The target is UPF0738 protein GFC30_1164 from Bacillaceae: MRKTIRITRTEKRGNELWLVSDIPSFSTEGAVPKCYMLVNSDEQAFVYIIEKGDEFVYVSIPQPCWKEIKEVLTEPLTVWLRAGTNELELIGFSEELAYLIDNIAGNANYGEEMEKAVKETFLT

The starting antibody Fv, with heavy (HC) and light (LC) chains each numbered sequentially: VH: QVQLVQSGAEVKKPGASVKVSCKAFGYTNLNYYMHWVRQAPGQGLEWVGWIEAKYGNQRYAQKFQGRVTMTRDTSISTAYMELSRLRSDDTAVYYCARDYTHTGLYLDSWGQGTMVTVSS VL: DIQMTQSPSSVSASVGDRVTIACQASQYIFNNLNWYQQRPGKAPQLLIYKASNLASGVPSRFSGSGSGTDFTLTINSLQPEDFATYYCQQDYLMSFTFGGGTKLEIK

Here is the predicted structure of the unmutated complex.
Amino acid sequence: MRKTIRITRTEKRGNELWLVSDIPSFSTEGAVPKCYMLVNSDEQAFVYIIEKGDEFVYVSIPQPCWKEIKEVLTEPLTVWLRAGTNELELIGFSEELAYLIDNIAGNANYGEEMEKAVKETFLT
Amino acid sequence: QVQLVQSGAEVKKPGASVKVSCKAFGYTNLNYYMHWVRQAPGQGLEWVGWIEAKYGNQRYAQKFQGRVTMTRDTSISTAYMELSRLRSDDTAVYYCARDYTHTGLYLDSWGQGTMVTVSS
Amino acid sequence: DIQMTQSPSSVSASVGDRVTIACQASQYIFNNLNWYQQRPGKAPQLLIYKASNLASGVPSRFSGSGSGTDFTLTINSLQPEDFATYYCQQDYLMSFTFGGGTKLEIK
């Protein structure tokens, strides 16, 4: 239903953190970063929104990648998507991640399992 | 393709709270955002916030942070906006409006509006 | 936040006239600009999305143009039902902002 690009690994290149999808389900050529993140609580993933044409493409960052992205909360990293051969800066990533981590604690809209996962990775 | 029907007008005292409902009619999936937009008498449109139907993600305009709560009950296709600590300048028509996530957040369906009057 | 400035705040025109309404964003928003029409006593209705696309059922006398920071709504050959207030709205950030509105009045 939602057009989704799943991140499978990360790479750090100096002051850049790269979120990588080697086999993207959709092309990201010409996409615009929306500077916005949300939670997929069914899959325990953070999702960054990009816009291509008249629709959203959801960049899904599943729980196995969370340890690596935690670094953006304390270091001045720029975050980049590589989907196949296309590259895109995910503007506002660290600010949005920080907001979501803070907002999830005690928020019934996200559910108990998501809150627990976030606490274990980001708040310990 | 979706009809949005809101709850009736409310008259409140300063300091009270109000909860407005917005029920969706029509066959829709959960991949949408319900927005709330208000309009004071004789004034322009002001965005209050949104809630995502599927996962409950929400965002509020900064001026409403701490006073507004948006929730939804997907089992009855209904979204809610609650505004607390009401002031006279909260007097407005409150609209719910929605988009389809594949079309980039423009508001293509609007409720009829709910007049909220705050007077001492 | 992104500030949206509409001009003029009101305009008087006659049936058959061509009217142009401007909207300026305080930062670059690509084509993420929508236009709404609001008739007196009614909810707003989507008119144009993504700067230039007509919403379903909107007459071809309406057109939108622009990108980046400067956007224009044009109404060719005004009809009696076009006398309303028009709002621009940016959706580049998911914290929306509306312009102040332009009231189109019959001369």

All structures and binding effects described here are computed rather than measured.

## Round 1

Does HC p.Tyr55Asn + HC p.Gly104Ile help, hurt, or make no difference?

Result: It hurts predicted binding greatly. In the parent sequence, HC Tyr55 lies against target Arg2, Asn40 and Asp42 and hydrogen-bonds to Asn40, while HC Gly104 grazes target Asp54 and Phe56. The variant cannot be placed reliably, and the effects of removing a ring and adding a branched side chain cannot be separated.

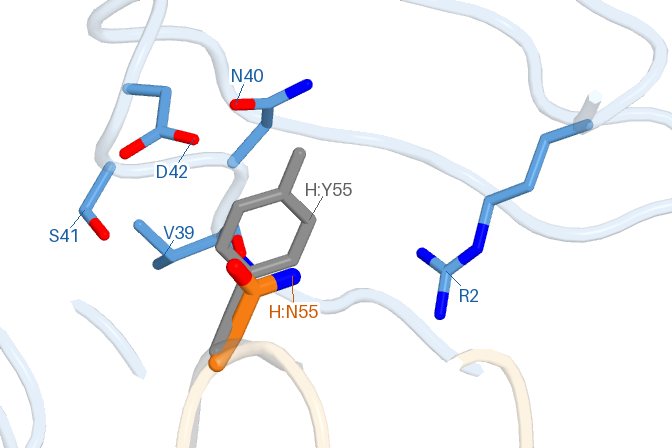
HC p.Tyr55Asn is overlaid on the parent pose, with the old side chain gray, the new one orange, and target residues including Arg2, Asn40 and Asp42 blue. Each close-up shows one of several predicted models, with close polar atoms joined by dashes; the text follows the consensus of the predictions, so the two can differ.

## Round 2

Is HC p.Arg59His + LC p.Tyr92Asn a stronger binder, a weaker binder, or unchanged?

Result: A much weaker binder is predicted. HC Arg59 rests against target Tyr36 and Tyr99, hydrogen-bonds to the Met37 backbone and forms a salt bridge with Glu96. LC Tyr92 contacts target Val32 and Lys34. No dependable pose emerges, but histidine, shorter and mostly uncharged, probably cannot replace arginine's interactions.

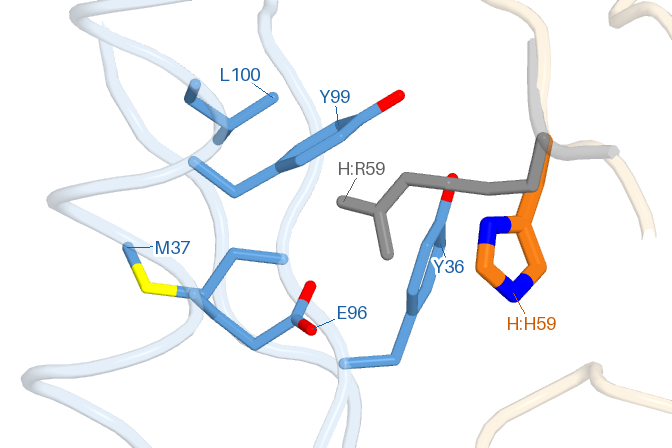
HC p.Arg59His is overlaid on the parent pose beside target Tyr36, Glu96 and Tyr99.

## Round 3

Does HC p.Gly56His + HC p.Asn57Ile leave affinity intact?

Result: No, predicted affinity drops sharply. HC Gly56 skims target Asn109, while HC Asn57 touches target Leu38 and hydrogen-bonds to the Val39 backbone. Isoleucine's side chain cannot hydrogen-bond, and histidine may crowd the loop, though the variant's placement is too uncertain to tell.

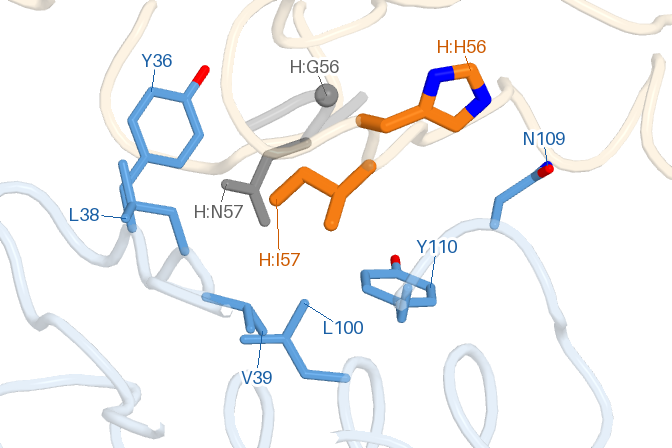
HC p.Gly56His + HC p.Asn57Ile appears with target Leu38, Val39 and Asn109.

## Round 4

How does HC p.Glu52Asp + LC p.Asp91Ser rate: helpful, harmful, or neutral?

Result: Very harmful to modelled binding. HC Glu52 forms a salt bridge with target Arg2, and the LC Asp91 backbone hydrogen-bonds to target Lys34. Aspartate keeps glutamate's charge with less reach, and serine could alter the LC loop. Without a convincing pose, the cause remains open.

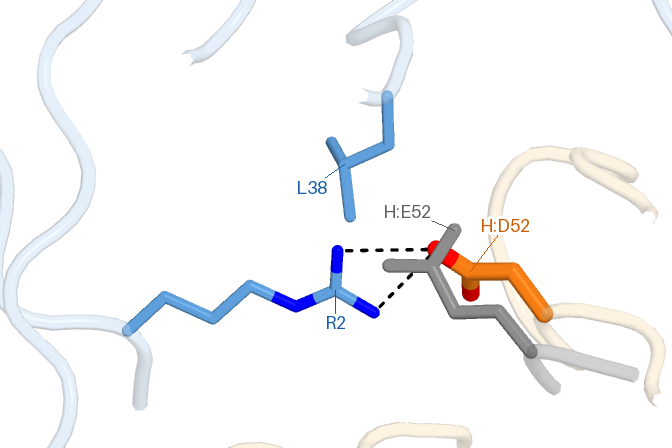
HC p.Glu52Asp appears with target Arg2 and Leu38.

## Round 5

Where does HC p.Leu105His + LC p.Met94Phe belong: stronger binder, weaker binder, or no change?

Result: A stronger binder is predicted, and it becomes the parent sequence. HC His105 retains leucine's contact with target Phe56. LC Phe94, like methionine, meets target Tyr36 and Ile49, and its rigid ring may fit this hydrophobic patch better, though neither mutation is tested alone. Elsewhere, HC Arg72 gains a hydrogen bond to the target Asn109 backbone, while LC Asp91 loses its bond to target Lys34.

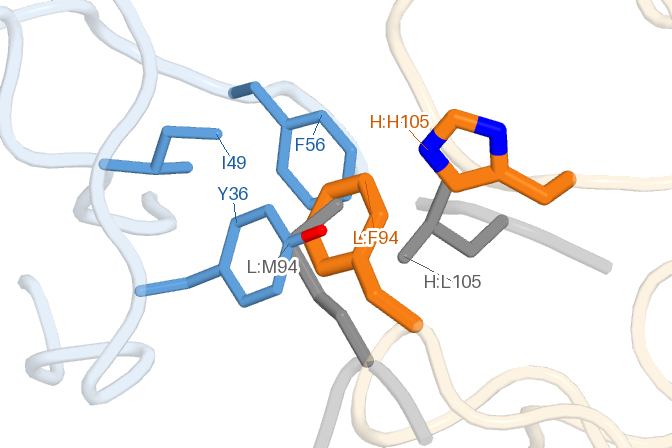
HC p.Leu105His + LC p.Met94Phe appears with target Tyr36, Ile49 and Phe56.

## Round 6

Is affinity preserved after HC p.Gly56Tyr + HC p.Gly104Met?

Result: No, computed affinity falls steeply. HC Tyr56 presses against target Asn109, which glycine only brushes, and HC Gln58, Met70 and Arg72 all lose their hydrogen bonds to that residue. The ring may displace this polar network. HC Met104, like glycine, scarcely reaches target Phe56, and new hydrogen bonds to target Glu51 and Lys34 do not compensate.

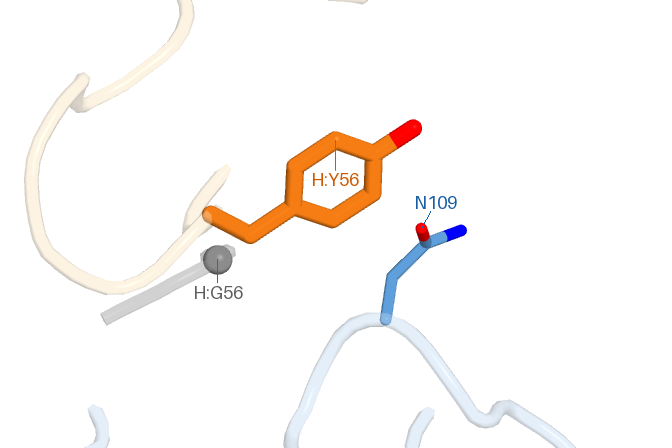
HC p.Gly56Tyr is shown beside target Asn109.

## Round 7

Does HC p.Tyr33Phe + HC p.Tyr55Asn help, hurt, or make no difference?

Result: It helps predicted binding and becomes the parent sequence. HC Asn55 gives up tyrosine's contacts with target Arg2 and Asp42, keeps Asn40 and adds hydrogen bonds with Ser41. A compact amide may suit this polar loop. HC Phe33 loses tyrosine's faint contacts, LC Phe30 settles against target Glu51, Gly53 and Asp54, and LC Lys50 loses its salt bridge to target Glu51. HC p.Tyr55Asn also occurs in round 1, so the accompanying mutations appear to matter.

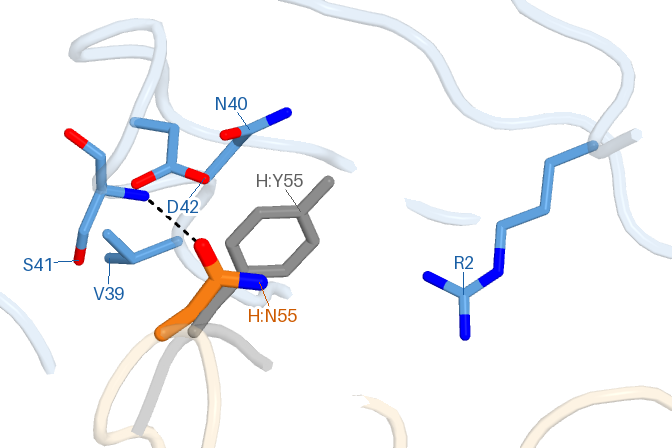
HC p.Tyr55Asn appears with target Arg2, Asn40, Ser41 and Asp42.

## Round 8

Is HC p.Arg59Met + LC p.Tyr92Lys a stronger binder, a weaker binder, or unchanged?

Result: A far weaker binder is expected. Methionine lacks the charge that pairs HC Arg59 with target Glu96. In this parent sequence, LC Tyr92 hydrogen-bonds to target Lys34 and Glu51 and leans on Phe56. Lysine removes the ring and might repel target Lys34, but no reliable pose confirms this.

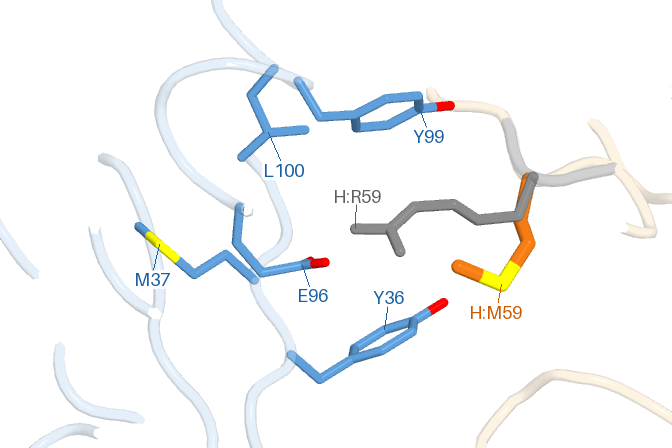
HC p.Arg59Met is overlaid on the parent pose beside target Tyr36, Glu96 and Tyr99.

## Round 9

Does HC p.Ile51Tyr + LC p.Tyr92Trp leave affinity intact?

Result: No, predicted affinity drops greatly. LC Trp92 still touches target Glu51 and Phe56 but loses tyrosine's hydrogen bonds. HC Tyr51 turns a marginal contact with target Asn109 into a hydrogen bond to its backbone. However, HC Arg72 loses its own bond there, and HC Gln58 loses those to target Asn107 and Tyr110. Both larger residues may cost polar contacts.

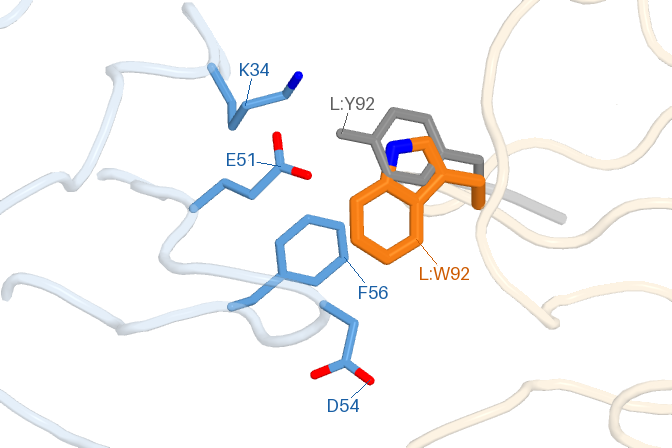
LC p.Tyr92Trp appears with target Lys34, Glu51 and Phe56.

## Round 10

How does HC p.Gly56Gln + LC p.Phe30Arg rate: helpful, harmful, or neutral?

Result: Very harmful to computed binding. LC Arg30 trades phenylalanine's contact with target Gly53 for a salt bridge to Glu51 and a hydrogen bond to the Asp54 backbone. HC Gln56 engages target Asn109 and Tyr110, but HC Gln58 loses its hydrogen bonds to both and to Asn107. As in round 6, filling glycine's space may disrupt more than it adds.

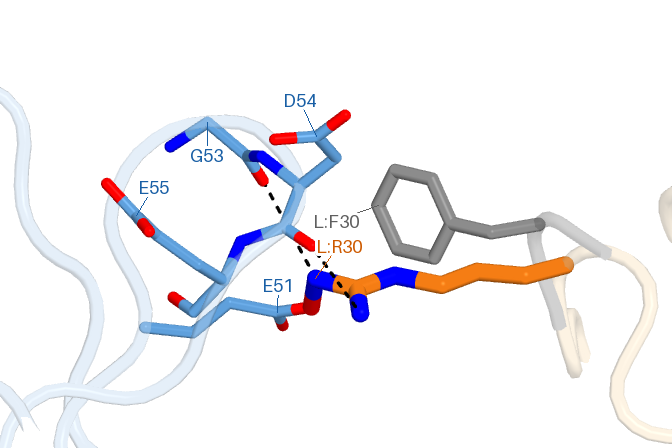
LC p.Phe30Arg appears with target Glu51, Gly53 and Asp54.

## Round 11

Where does HC p.Lys54Asn + LC p.Leu93Gln belong: stronger binder, weaker binder, or no change?

Result: A weaker binder is predicted. LC Leu93 nestles among target Lys34, Tyr36 and Phe56, whereas polar glutamine only grazes Lys34 and Cys35, suggesting that this spot prefers a hydrophobic residue. LC Phe30 also loses its packing, and HC Asn54 drops lysine's slight contact with target Asp42.

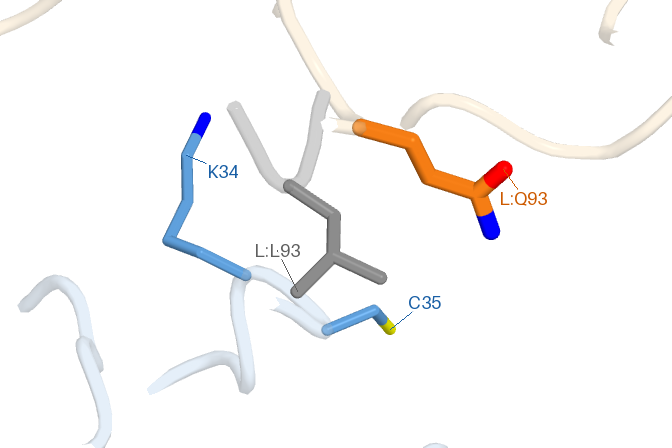
LC p.Leu93Gln appears near target Lys34 and Cys35, with the parent overlaid on the new pose.

## Round 12

Is affinity preserved after HC p.Asn57Ser + HC p.Arg59Thr?

Result: No, modelled affinity falls sharply. HC Asn57 and Arg59 hydrogen-bond to the backbone of one target strand, at Val39 and Met37 respectively. Serine and threonine are polar but may be too short, and threonine cannot form a salt bridge with target Glu96. The variant has no trustworthy pose.

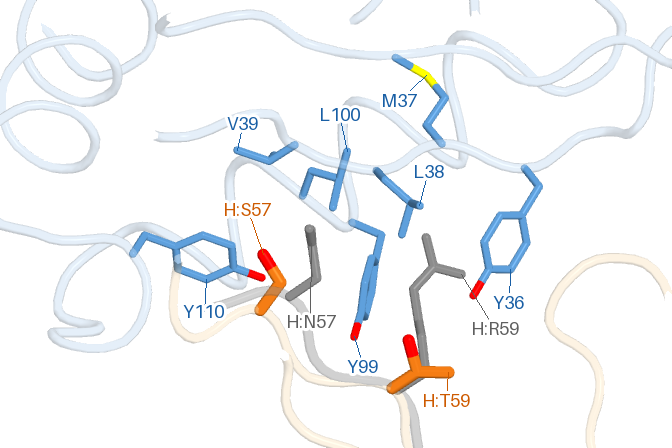
HC p.Asn57Ser + HC p.Arg59Thr is overlaid on the parent pose beside target Met37, Val39 and Tyr99.

## Round 13

Does HC p.Gly56Tyr + HC p.Arg59Gln help, hurt, or make no difference?

Result: It hurts predicted binding severely. Glutamine can hydrogen-bond but offers target Glu96 no positive charge, while tyrosine again adds bulk near target Asn109. Either could contribute, as the complex cannot be modelled with confidence.

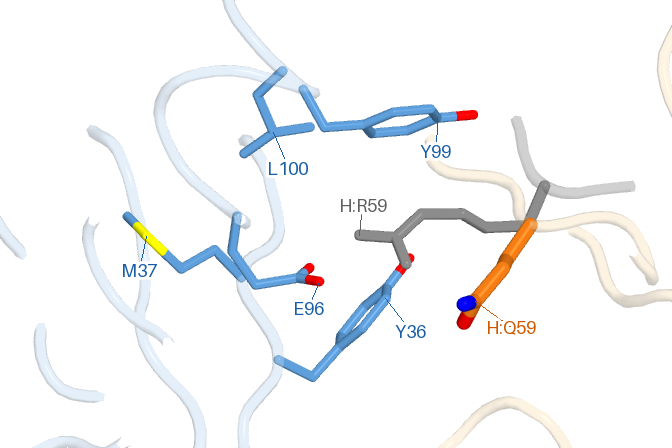
HC p.Arg59Gln appears with target Tyr36, Glu96 and Tyr99.

## Round 14

Is HC p.Asn55Tyr + HC p.Asn57Met a stronger binder, a weaker binder, or unchanged?

Result: A much weaker binder is expected. HC Asn55 and Asn57 hydrogen-bond to the target backbone at Ser41 and Val39, and both amides disappear. The new pose is uncertain, but earlier parent sequences accommodate HC Tyr55, making methionine the likelier problem.

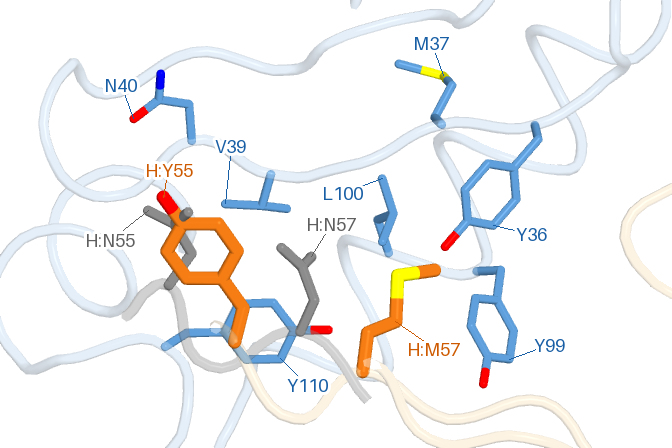
HC p.Asn55Tyr + HC p.Asn57Met appears with target Met37, Val39 and Asn40.

## Round 15

Does HC p.Asn55Phe + LC p.Leu93Gln leave affinity intact?

Result: No, predicted affinity drops. HC Phe55 covers target Arg2, Asn40 and Asp42, and its backbone still bonds to Ser41, but asparagine's bond to the Ser41 backbone is gone. LC Gln93 again makes only glancing contacts, and LC Phe30 loses packing. The resemblance to round 11 implicates glutamine without isolating it.

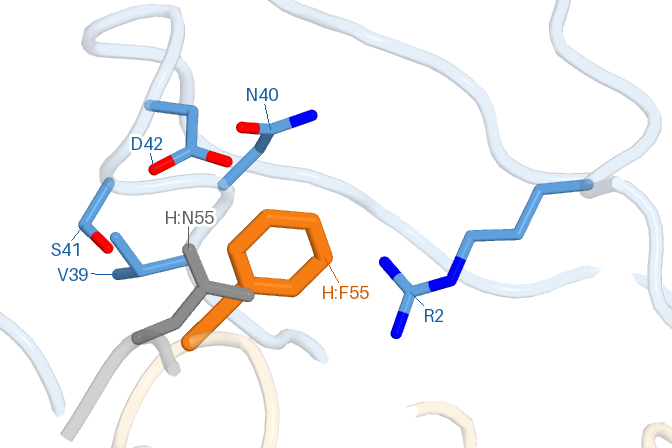
HC p.Asn55Phe appears with target Arg2, Asn40, Ser41 and Asp42.

## What the predictions favor

The best design carries HC p.Tyr33Phe + HC p.Tyr55Asn + HC p.Leu105His + LC p.Met94Phe, from rounds 5 and 7. It has a confidently modelled interface and is predicted to bind far better than the start.

Its sequence: VH: QVQLVQSGAEVKKPGASVKVSCKAFGYTNLNYFMHWVRQAPGQGLEWVGWIEAKNGNQRYAQKFQGRVTMTRDTSISTAYMELSRLRSDDTAVYYCARDYTHTGHYLDSWGQGTMVTVSS VL: DIQMTQSPSSVSASVGDRVTIACQASQYIFNNLNWYQQRPGKAPQLLIYKASNLASGVPSRFSGSGSGTDFTLTINSLQPEDFATYYCQQDYLFSFTFGGGTKLEIK

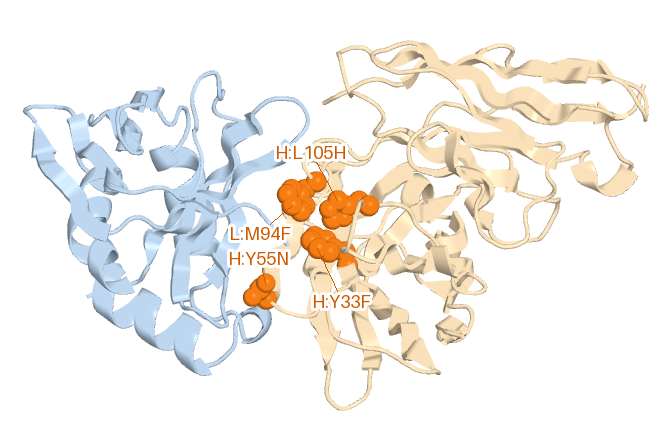
The final complex shows the target in pale blue and the binder in pale orange, with side chains changed from the start as orange spheres.

On the HC, the predictions favor a polar CDR-H2 loop. Asn55 and Asn57 supply compact amides to the target backbone, and Arg59 combines reach toward target Tyr36 and Tyr99 with a positive charge for Glu96. HC Gln58 hydrogen-bonds to target Asn107, Asn109 and Tyr110, supported at Asn109 by HC framework residues Met70 and Arg72. HC Gly56 seems to leave room for this network. HC Phe33 and His105 are not among the main final contacts, so their contribution is unclear.

On the LC, the predictions favor aromatic and hydrophobic side chains: Phe30 against the target's Glu51 to Asp54 stretch, Leu93 against target Tyr36 and Phe56, and Phe94 among target Tyr36, Leu38, Ile49 and Tyr58. LC Tyr92 provides both a ring for packing and a hydroxyl for hydrogen bonding.

Because mutations come in pairs, these preferences are inferences. They argue against adding bulk at HC 56, replacing HC Asn57, HC Arg59 or LC Tyr92, making LC 93 polar, and gaining new contacts at the expense of the hydrogen bonds around target Asn109.